# Fitting a minibinder to an archaeal acyltransferase

The surface covered on this archaeal acyltransferase was an exposed strand edge, flanked by hydrophobic side chains and bordered by polar loops. A 63-residue minibinder lay across it.

Target sequence: MNRVSKEYNDFCIIVGKPKIADNVWIGYFTLLDGSGGLIVEENVSISSGAQIITHSTHVRTVRESKFINGRKNDKDVLHAPVKIERGCFIGSNAVVLMGVTIGHHSIIGAGTVVTKDVPPYSMVTGVPGKVTGSSKKFLKNDSKD

Starting binder: MEIRTMNLEEAIRFLREMAREQSNGERFRRLARQARRYADELPITLVFRDDSGKRYEIIVERD

The two are predicted to dock like this:
């Protein structure tokens, strides 16, 4: 049984075969690009409109190369994996660029473009995303199991 | 849950039929428009639910 709520796991596009753990919330109109490798650990929430990117064709475009369907060894199509560690919250319309690891229990603000690895327990906002705080303040009142 | 495999034209048609039948047709039309943008990156999987709560995974493959 999928542990993602069926009310919240709708209208998304999955490229390739990302590895998505249990108890992951995926909002409407998200993109989960697994073509360069995508791991989403447990208890992650990916809000509506967020885009998780693991490849880019920008080098092909700037070089004016022709688009070649199905060509796996096109050196101008870049791939790099993304890992979203457990307990992360990815805000609405955020973009996570290829090659990024988002450390556990981090909060990515809405509309943020994450371009670099995020340490655990971070709050990240802006374009480009910067660490602007800590998520630890939300743990203070949760002293019970 | 229902898993189906089809090409892009078939997937677009399926989503447009869902858009006419389901209470939130605009969501299906939007998904159809977005799927077209990935014609060069097939295969992709489209994930959605109908009004009854039945979950679909549509694997869109190249012809």
């Amino acid at each position: 049984m999928n542990r993602v709520s069926k009310e919240y796991n709708d209208f998304c596009i999955i490229v390739g075969k990302p590895k998505i753990a249990d108890n992951v919330w995926i909002g409407y109109f998200t993109l989960l690009d697994g073509s360069g490798g995508l791991i989403v650990e447990e208890n992650v929430s990916i809000s509506s409109g967020a885009q998780i990117i693991t490849h880019s064709t920008h080098v092909r475009t700037v070089r004016e190369s022709k688009f070649i369907n199905g060509r796996k060894n096109d050196k101008d199509v870049l791939h790099a994996p993304v890992k979203i560690e457990r307990g992360c919250f990815i805000g609405s319309n955020a973009v996570v660029l290829m090659g990024v690891t988002i450390g556990h229990h981090s909060i990515i603000g809405a509309g943020t473009v994450v371009t670099k690895d995020v340490p655990p327990y971070s709050m990240v906002t802006g374009v480009p995303g910067k660490v602007t705080g800590s998520s630890k303040k939300f743990l203070k009142n949760d002293s019970k199991d | 849950m229902e898993i189906r495999t089809m090409n892009l034209e078939e997937a677009i048609r399926f989503l447009r039929e869902m858009a006419r039948e389901q209470s939130n047709g605009e969501r299906f039309r939007r998904l159809a428009r977005q799927a077209r943008r990935y014609a060069d990156e097939l295969p992709i999987t489209l994930v959605f639910r109908d009004d009854s709560g039945k979950r679909y995974e549509i694997i869109v493959e190249r012809d």

Every structure and outcome here was computed, and none was measured.

At the start, the binder's second strand paired through Thr45 and Val47 with the backbone of target Phe11, Cys12 and Ile14. Its second helix covered target Phe11, Ile13 and Phe29, while binder Arg49 formed a salt bridge with target Asp10.

## 1. V47N+R62A

Predicted binding for V47N+R62A was about equal to that of the starting design, which remained the running best. On the binder's strand, Asn47 kept the backbone pairing, which needs no particular side chain, and traded contact with target Ile14 for Asn9. The binder's loop residue Arg62 had only grazed the target, so alanine probably sacrificed little.

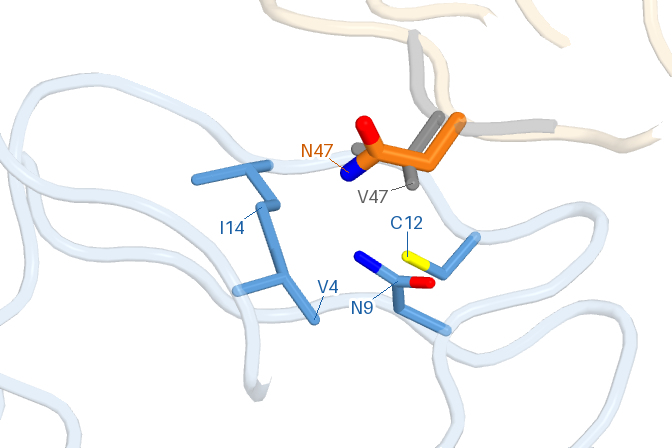
V47N, with the old side chain gray, the new one orange, and target Val4, Asn9, Cys12 and Ile14 blue. Throughout, dashed lines are the polar contacts of just the one model drawn; the description keeps to bonds found in a majority of the models.

## 2. E41D+L46Y

For E41D+L46Y, the prediction came out worse. Binder Glu41 had hydrogen-bonded from a loop to target His55, and Leu46 had rested on target Ile13 from the strand. The variant could not be placed reliably, so there were no new contacts to examine. A shorter acid or a crowded tyrosine could have been responsible, and neither was kept.

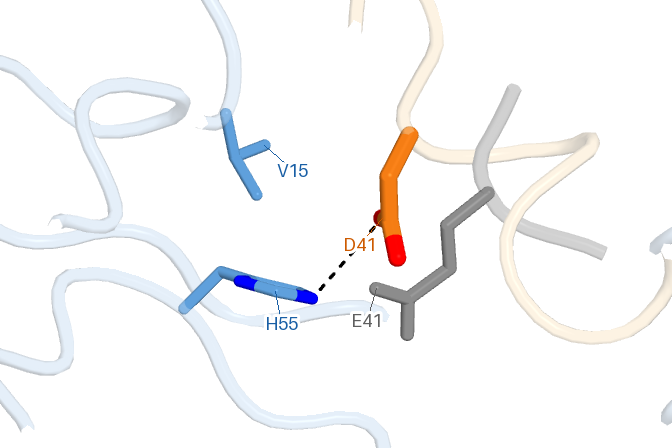
E41D beside target Val15 and His55.

## 3. E41S+R62Q

As a variant of the running best, E41S+R62Q was a stronger predicted binder, and both edits were carried forward. Binder Ser41 made the hydrogen bond to target His55 with a small, neutral side chain, while Gln62 had no lasting contact. That bond evidently needed no charge, but the contacts did not explain the gain.

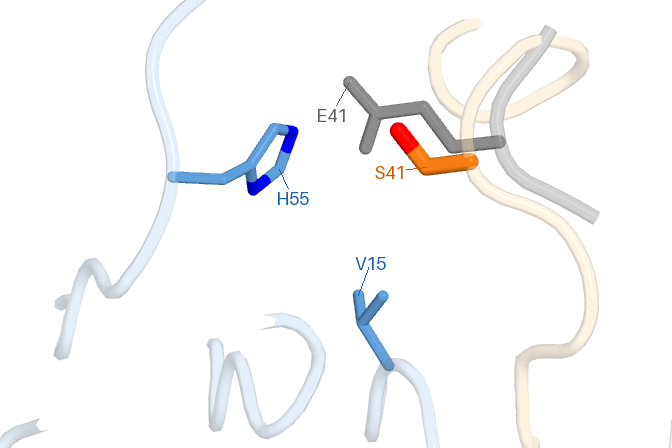
E41S beside target Val15 and His55.

## 4. F28M+Y38F

Set against the running best, F28M+Y38F proved inferior in modelled binding. On the binder's helix, Met28 still touched target Phe11, and Phe38 added target Val15 to the tyrosine's partners, Ile13 and Leu31. Exchanging a ring for a flexible chain against Phe11 may have been costly, though this step did not separate the edits.

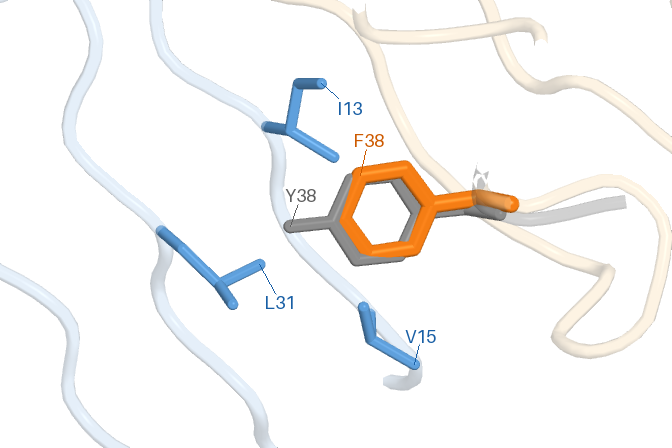
Y38F with target Ile13, Val15 and Leu31.

## 5. L42A+V47N

What L42A+V47N produced was weaker predicted binding. Binder Asn47 preserved the backbone pairing but lacked the contact that valine now made with target Asn9. Neither residue at loop position 42 held the target steadily. Since V47N had been tolerated in step 1, the cost might have come from altering the loop or from the different background.

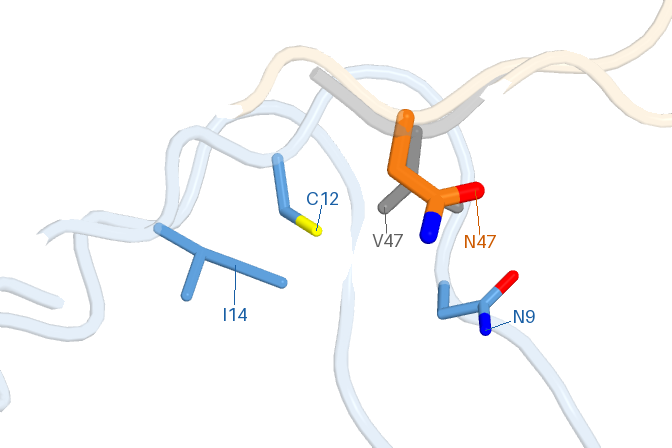
V47N near target Asn9, Cys12 and Ile14.

## 6. L31F+Y38F

Computed binding for L31F+Y38F was better than that of the running best, and the pair was adopted. Binder Leu31 had touched target Phe11 and Ile13; the broader phenylalanine also reached Cys12 and Phe29. Binder Phe38 again picked up target Val15. Because Y38F had also appeared in a losing pair, fuller hydrophobic coverage by Phe31 seemed a plausible explanation, though it was not isolated.

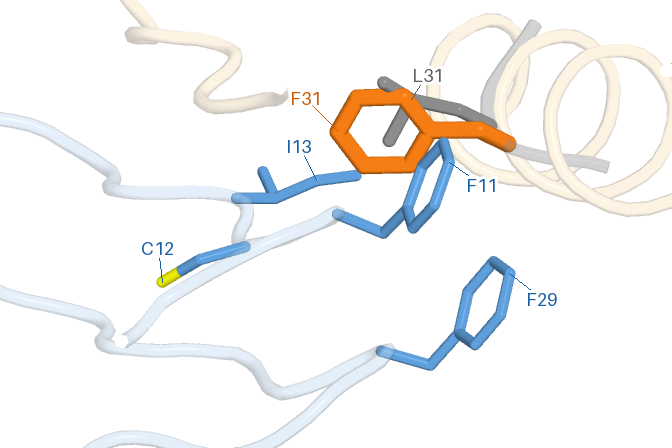
L31F among target Phe11, Cys12, Ile13 and Phe29.

## 7. F31Y+F48Y

For F31Y+F48Y, the prediction was no real difference, so both phenylalanines stayed. The tyrosines preserved the packing, including on target Phe11, and binder Tyr31 added a hydrogen bond to the backbone of target Cys12. Binder Val47 and Arg49, however, lost hydrogen bonds to the target's backbone, perhaps cancelling any benefit.

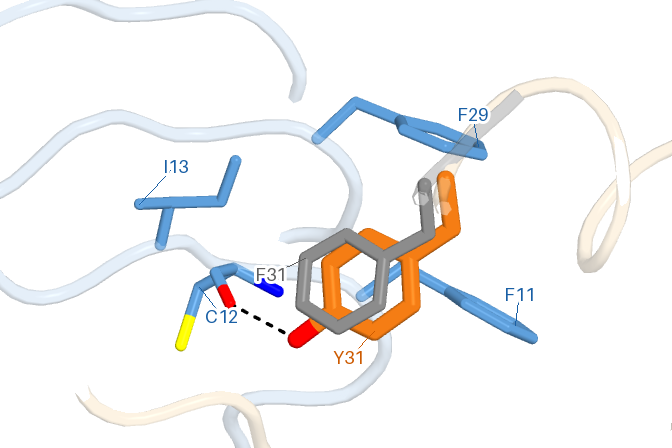
F31Y among target Phe11, Cys12, Ile13 and Phe29.

## 8. Q34N+R49K

Q34N+R49K was predicted to bind about as well as the running best, which stood. On the binder's helix, Asn34 skimmed target Ile13 and Phe29 as glutamine had. On its strand, Lys49 lost arginine's salt bridge to target Asp10 and its bonds to Lys6 and Glu7. It still lay against Asp10 and made a backbone hydrogen bond to it, which may have compensated.

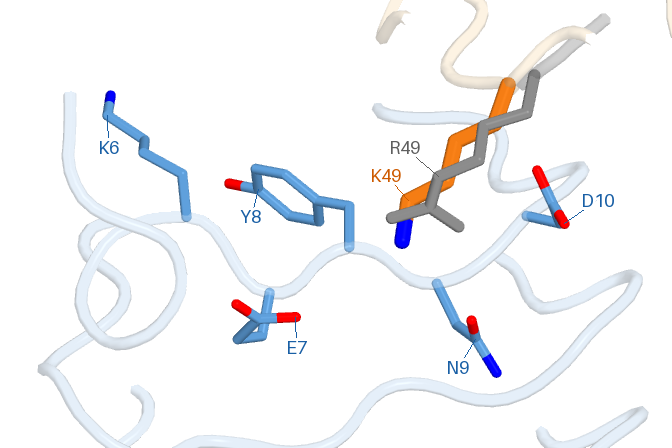
R49K alongside the target stretch from Lys6 to Asp10.

## 9. Q34W+P43T

Compared with the running best, Q34W+P43T showed inferior predicted binding. Where glutamine had hardly made contact, binder Trp34 spread over target Ile13, Phe29, Thr30 and Leu31. In the binder's loop, Thr43 lost proline's backbone hydrogen bond with target Gly16. Proline restricts the backbone, and that restraint may have mattered more than the added packing.

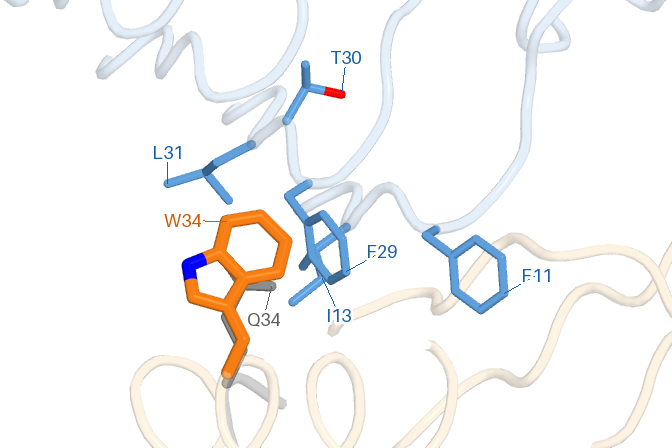
Q34W with target Phe11, Ile13, Phe29, Thr30 and Leu31.

## 10. A35W+P43E

A35W+P43E produced far weaker modelled binding. Binder Glu43 kept the bond to target Gly16 and added a salt bridge with Lys17. On the helix, Trp35 pressed onto target Ile13, which alanine had only brushed, while binder Phe38 and Ile44 lost contact with it. The bulky ring may have displaced its neighbours, and removing proline may have hurt too.

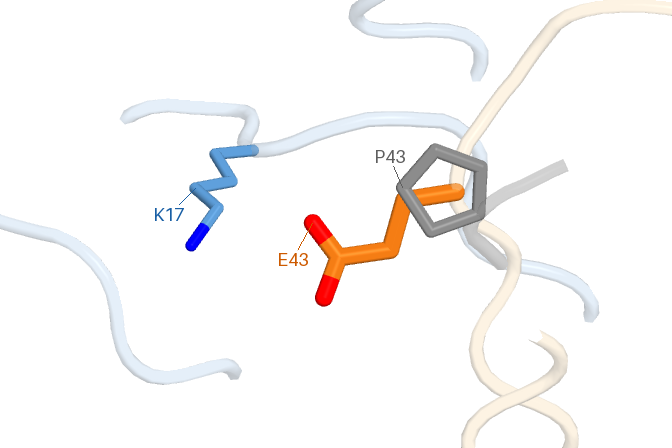
P43E beside target Lys17.

## 11. R30E+I44M

Expected binding for R30E+I44M was worse than that of the running best. Binder Glu30 still leaned from the helix onto target Phe29, but Met44 on the strand kept only target Ile13, losing Val15. Binder Pro43 also lost its bond to target Gly16. Either the charge reversal or the loss of isoleucine's strand-favoring branched shape could have contributed.

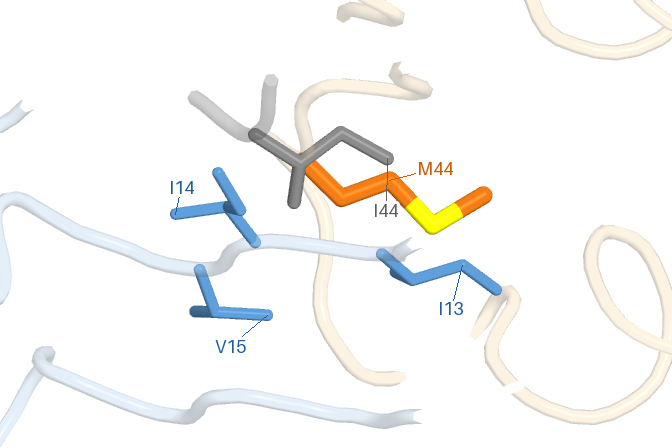
I44M near target Ile13, Ile14 and Val15.

## 12. L46A+E61P

The computed verdict on L46A+E61P was worse binding. Binder Leu46 had sat against target Ile13, which alanine scarcely reached, probably leaving a hydrophobic gap. Binder position 61 made no stable contact before or after, although proline could have disturbed the third strand, where it sat.

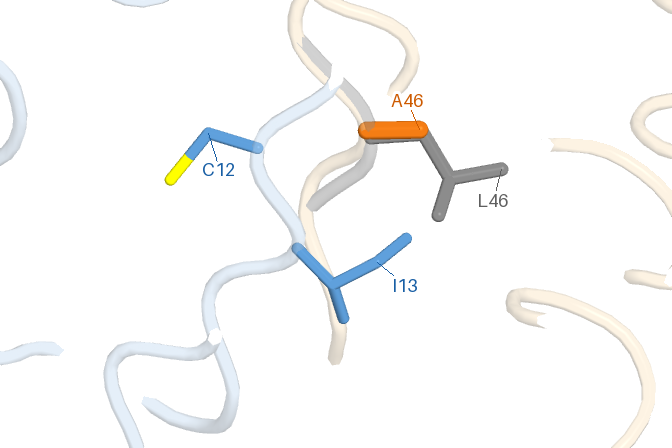
L46A beside target Cys12 and Ile13.

## 13. R30M+P43A

As a variant of the running best, R30M+P43A was a far weaker predicted binder. Binder Met30 maintained contact with target Phe29, but Ala43 lost the backbone bond to target Gly16, and binder Phe38 and Ile44 both came away from target Val15. This again suggested that proline organized the loop, though losing Arg30 could also have mattered.

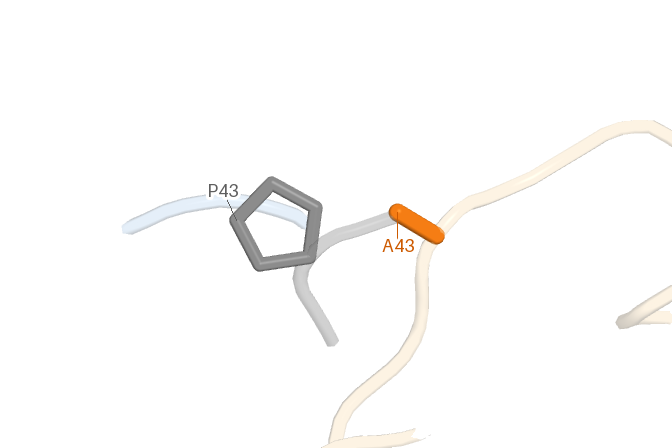
P43A, with no target residue near enough to be drawn.

## 14. N7S+L46A

When N7S+L46A was set against the running best, its modelled binding was inferior. Binder loop position 7 had no steady partner in either form, and Ala46 again fell short of packing against target Ile13. Two losses with different accompanying edits strengthened the inference that leucine's bulk was useful here.

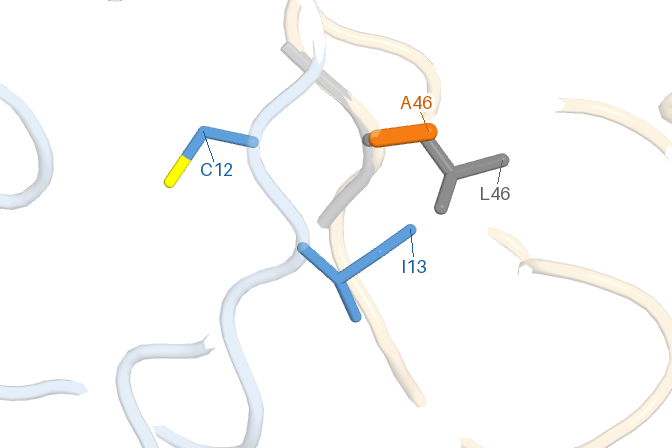
L46A with target Cys12 and Ile13.

## 15. F38A+V47F

Predicted binding for F38A+V47F was better than that of the running best, and both edits were kept. Binder Phe47 retained the strand pairing and lay against target Tyr8, Cys12 and Ile14, a largely nonpolar patch suited to a ring; valine had rested on Asn9. Binder Ala38 held target Ile13 but gave up Val15 and Leu31.

Nearby, binder Asp40 gained a salt bridge with target Arg60, and Ser41 recovered its bond to target His55, which had lapsed. The smaller residue may have let this region settle, but the credit belonged to the pair.

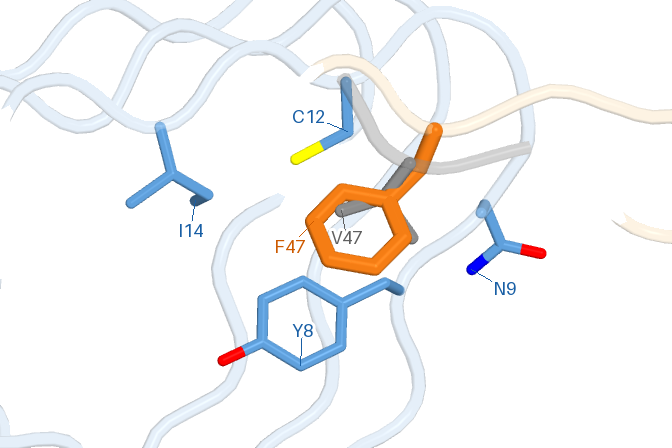
V47F among target Tyr8, Asn9, Cys12 and Ile14.

## 16. F28M+A38F

For F28M+A38F, the prediction was poorer binding, and the running best stood. Binder Met28 stayed on target Phe11, and Phe38 regained target Val15 and Leu31, but the polar links to target Arg60 and His55 disappeared, as did binder Arg30's contact with target Phe29. Bulk at position 38 may have opposed those links, while F28M had now featured in two losses.

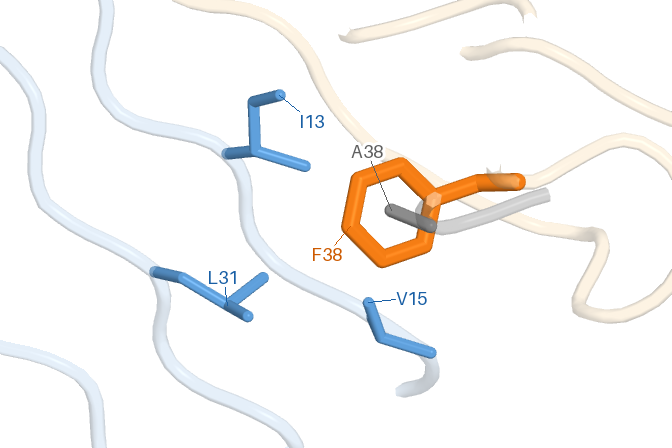
A38F with target Ile13, Val15 and Leu31.

## What the target wanted

The best design came from step 15 and was predicted to bind far better than the start, with a confidently modelled interface. It carried L31F+F38A+E41S+V47F+R62Q.

Final binder: MEIRTMNLEEAIRFLREMAREQSNGERFRRFARQARRAADSLPITLFFRDDSGKRYEIIVEQD

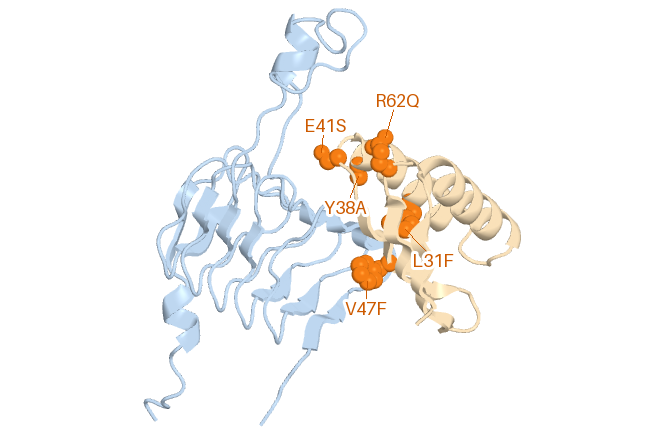
The whole final complex, with the target pale blue, the binder pale orange and the side chains that differ from the start as orange spheres.

The predictions favored a paired strand surrounded by hydrophobic side chains. Binder Thr45 and Phe47 supplied the backbone pairing, with the ring covering target Tyr8, Cys12 and Ile14. Aromatic residues at binder positions 28, 31 and 48 gathered around target Phe11, while the aliphatic Leu46 and Ile44 met target Ile13 and Val15.

Around that core, they favored a binder with Arg30 against target Phe29, proline at 43 and, together with Phe47, a small residue at 38. Binder Asp40, Ser41 and Arg49 provided polar partners for target Arg60, His55 and Asp10, respectively.

They disfavored variants that replaced binder Pro43 or Arg30, shrank Leu46, or put methionine at 28 or 44 or tryptophan at 34 or 35. Those warnings remained inferences, because the edits came in pairs. Several losing designs gained contacts, so each new contact had to be weighed against what the rest of the interface gave up.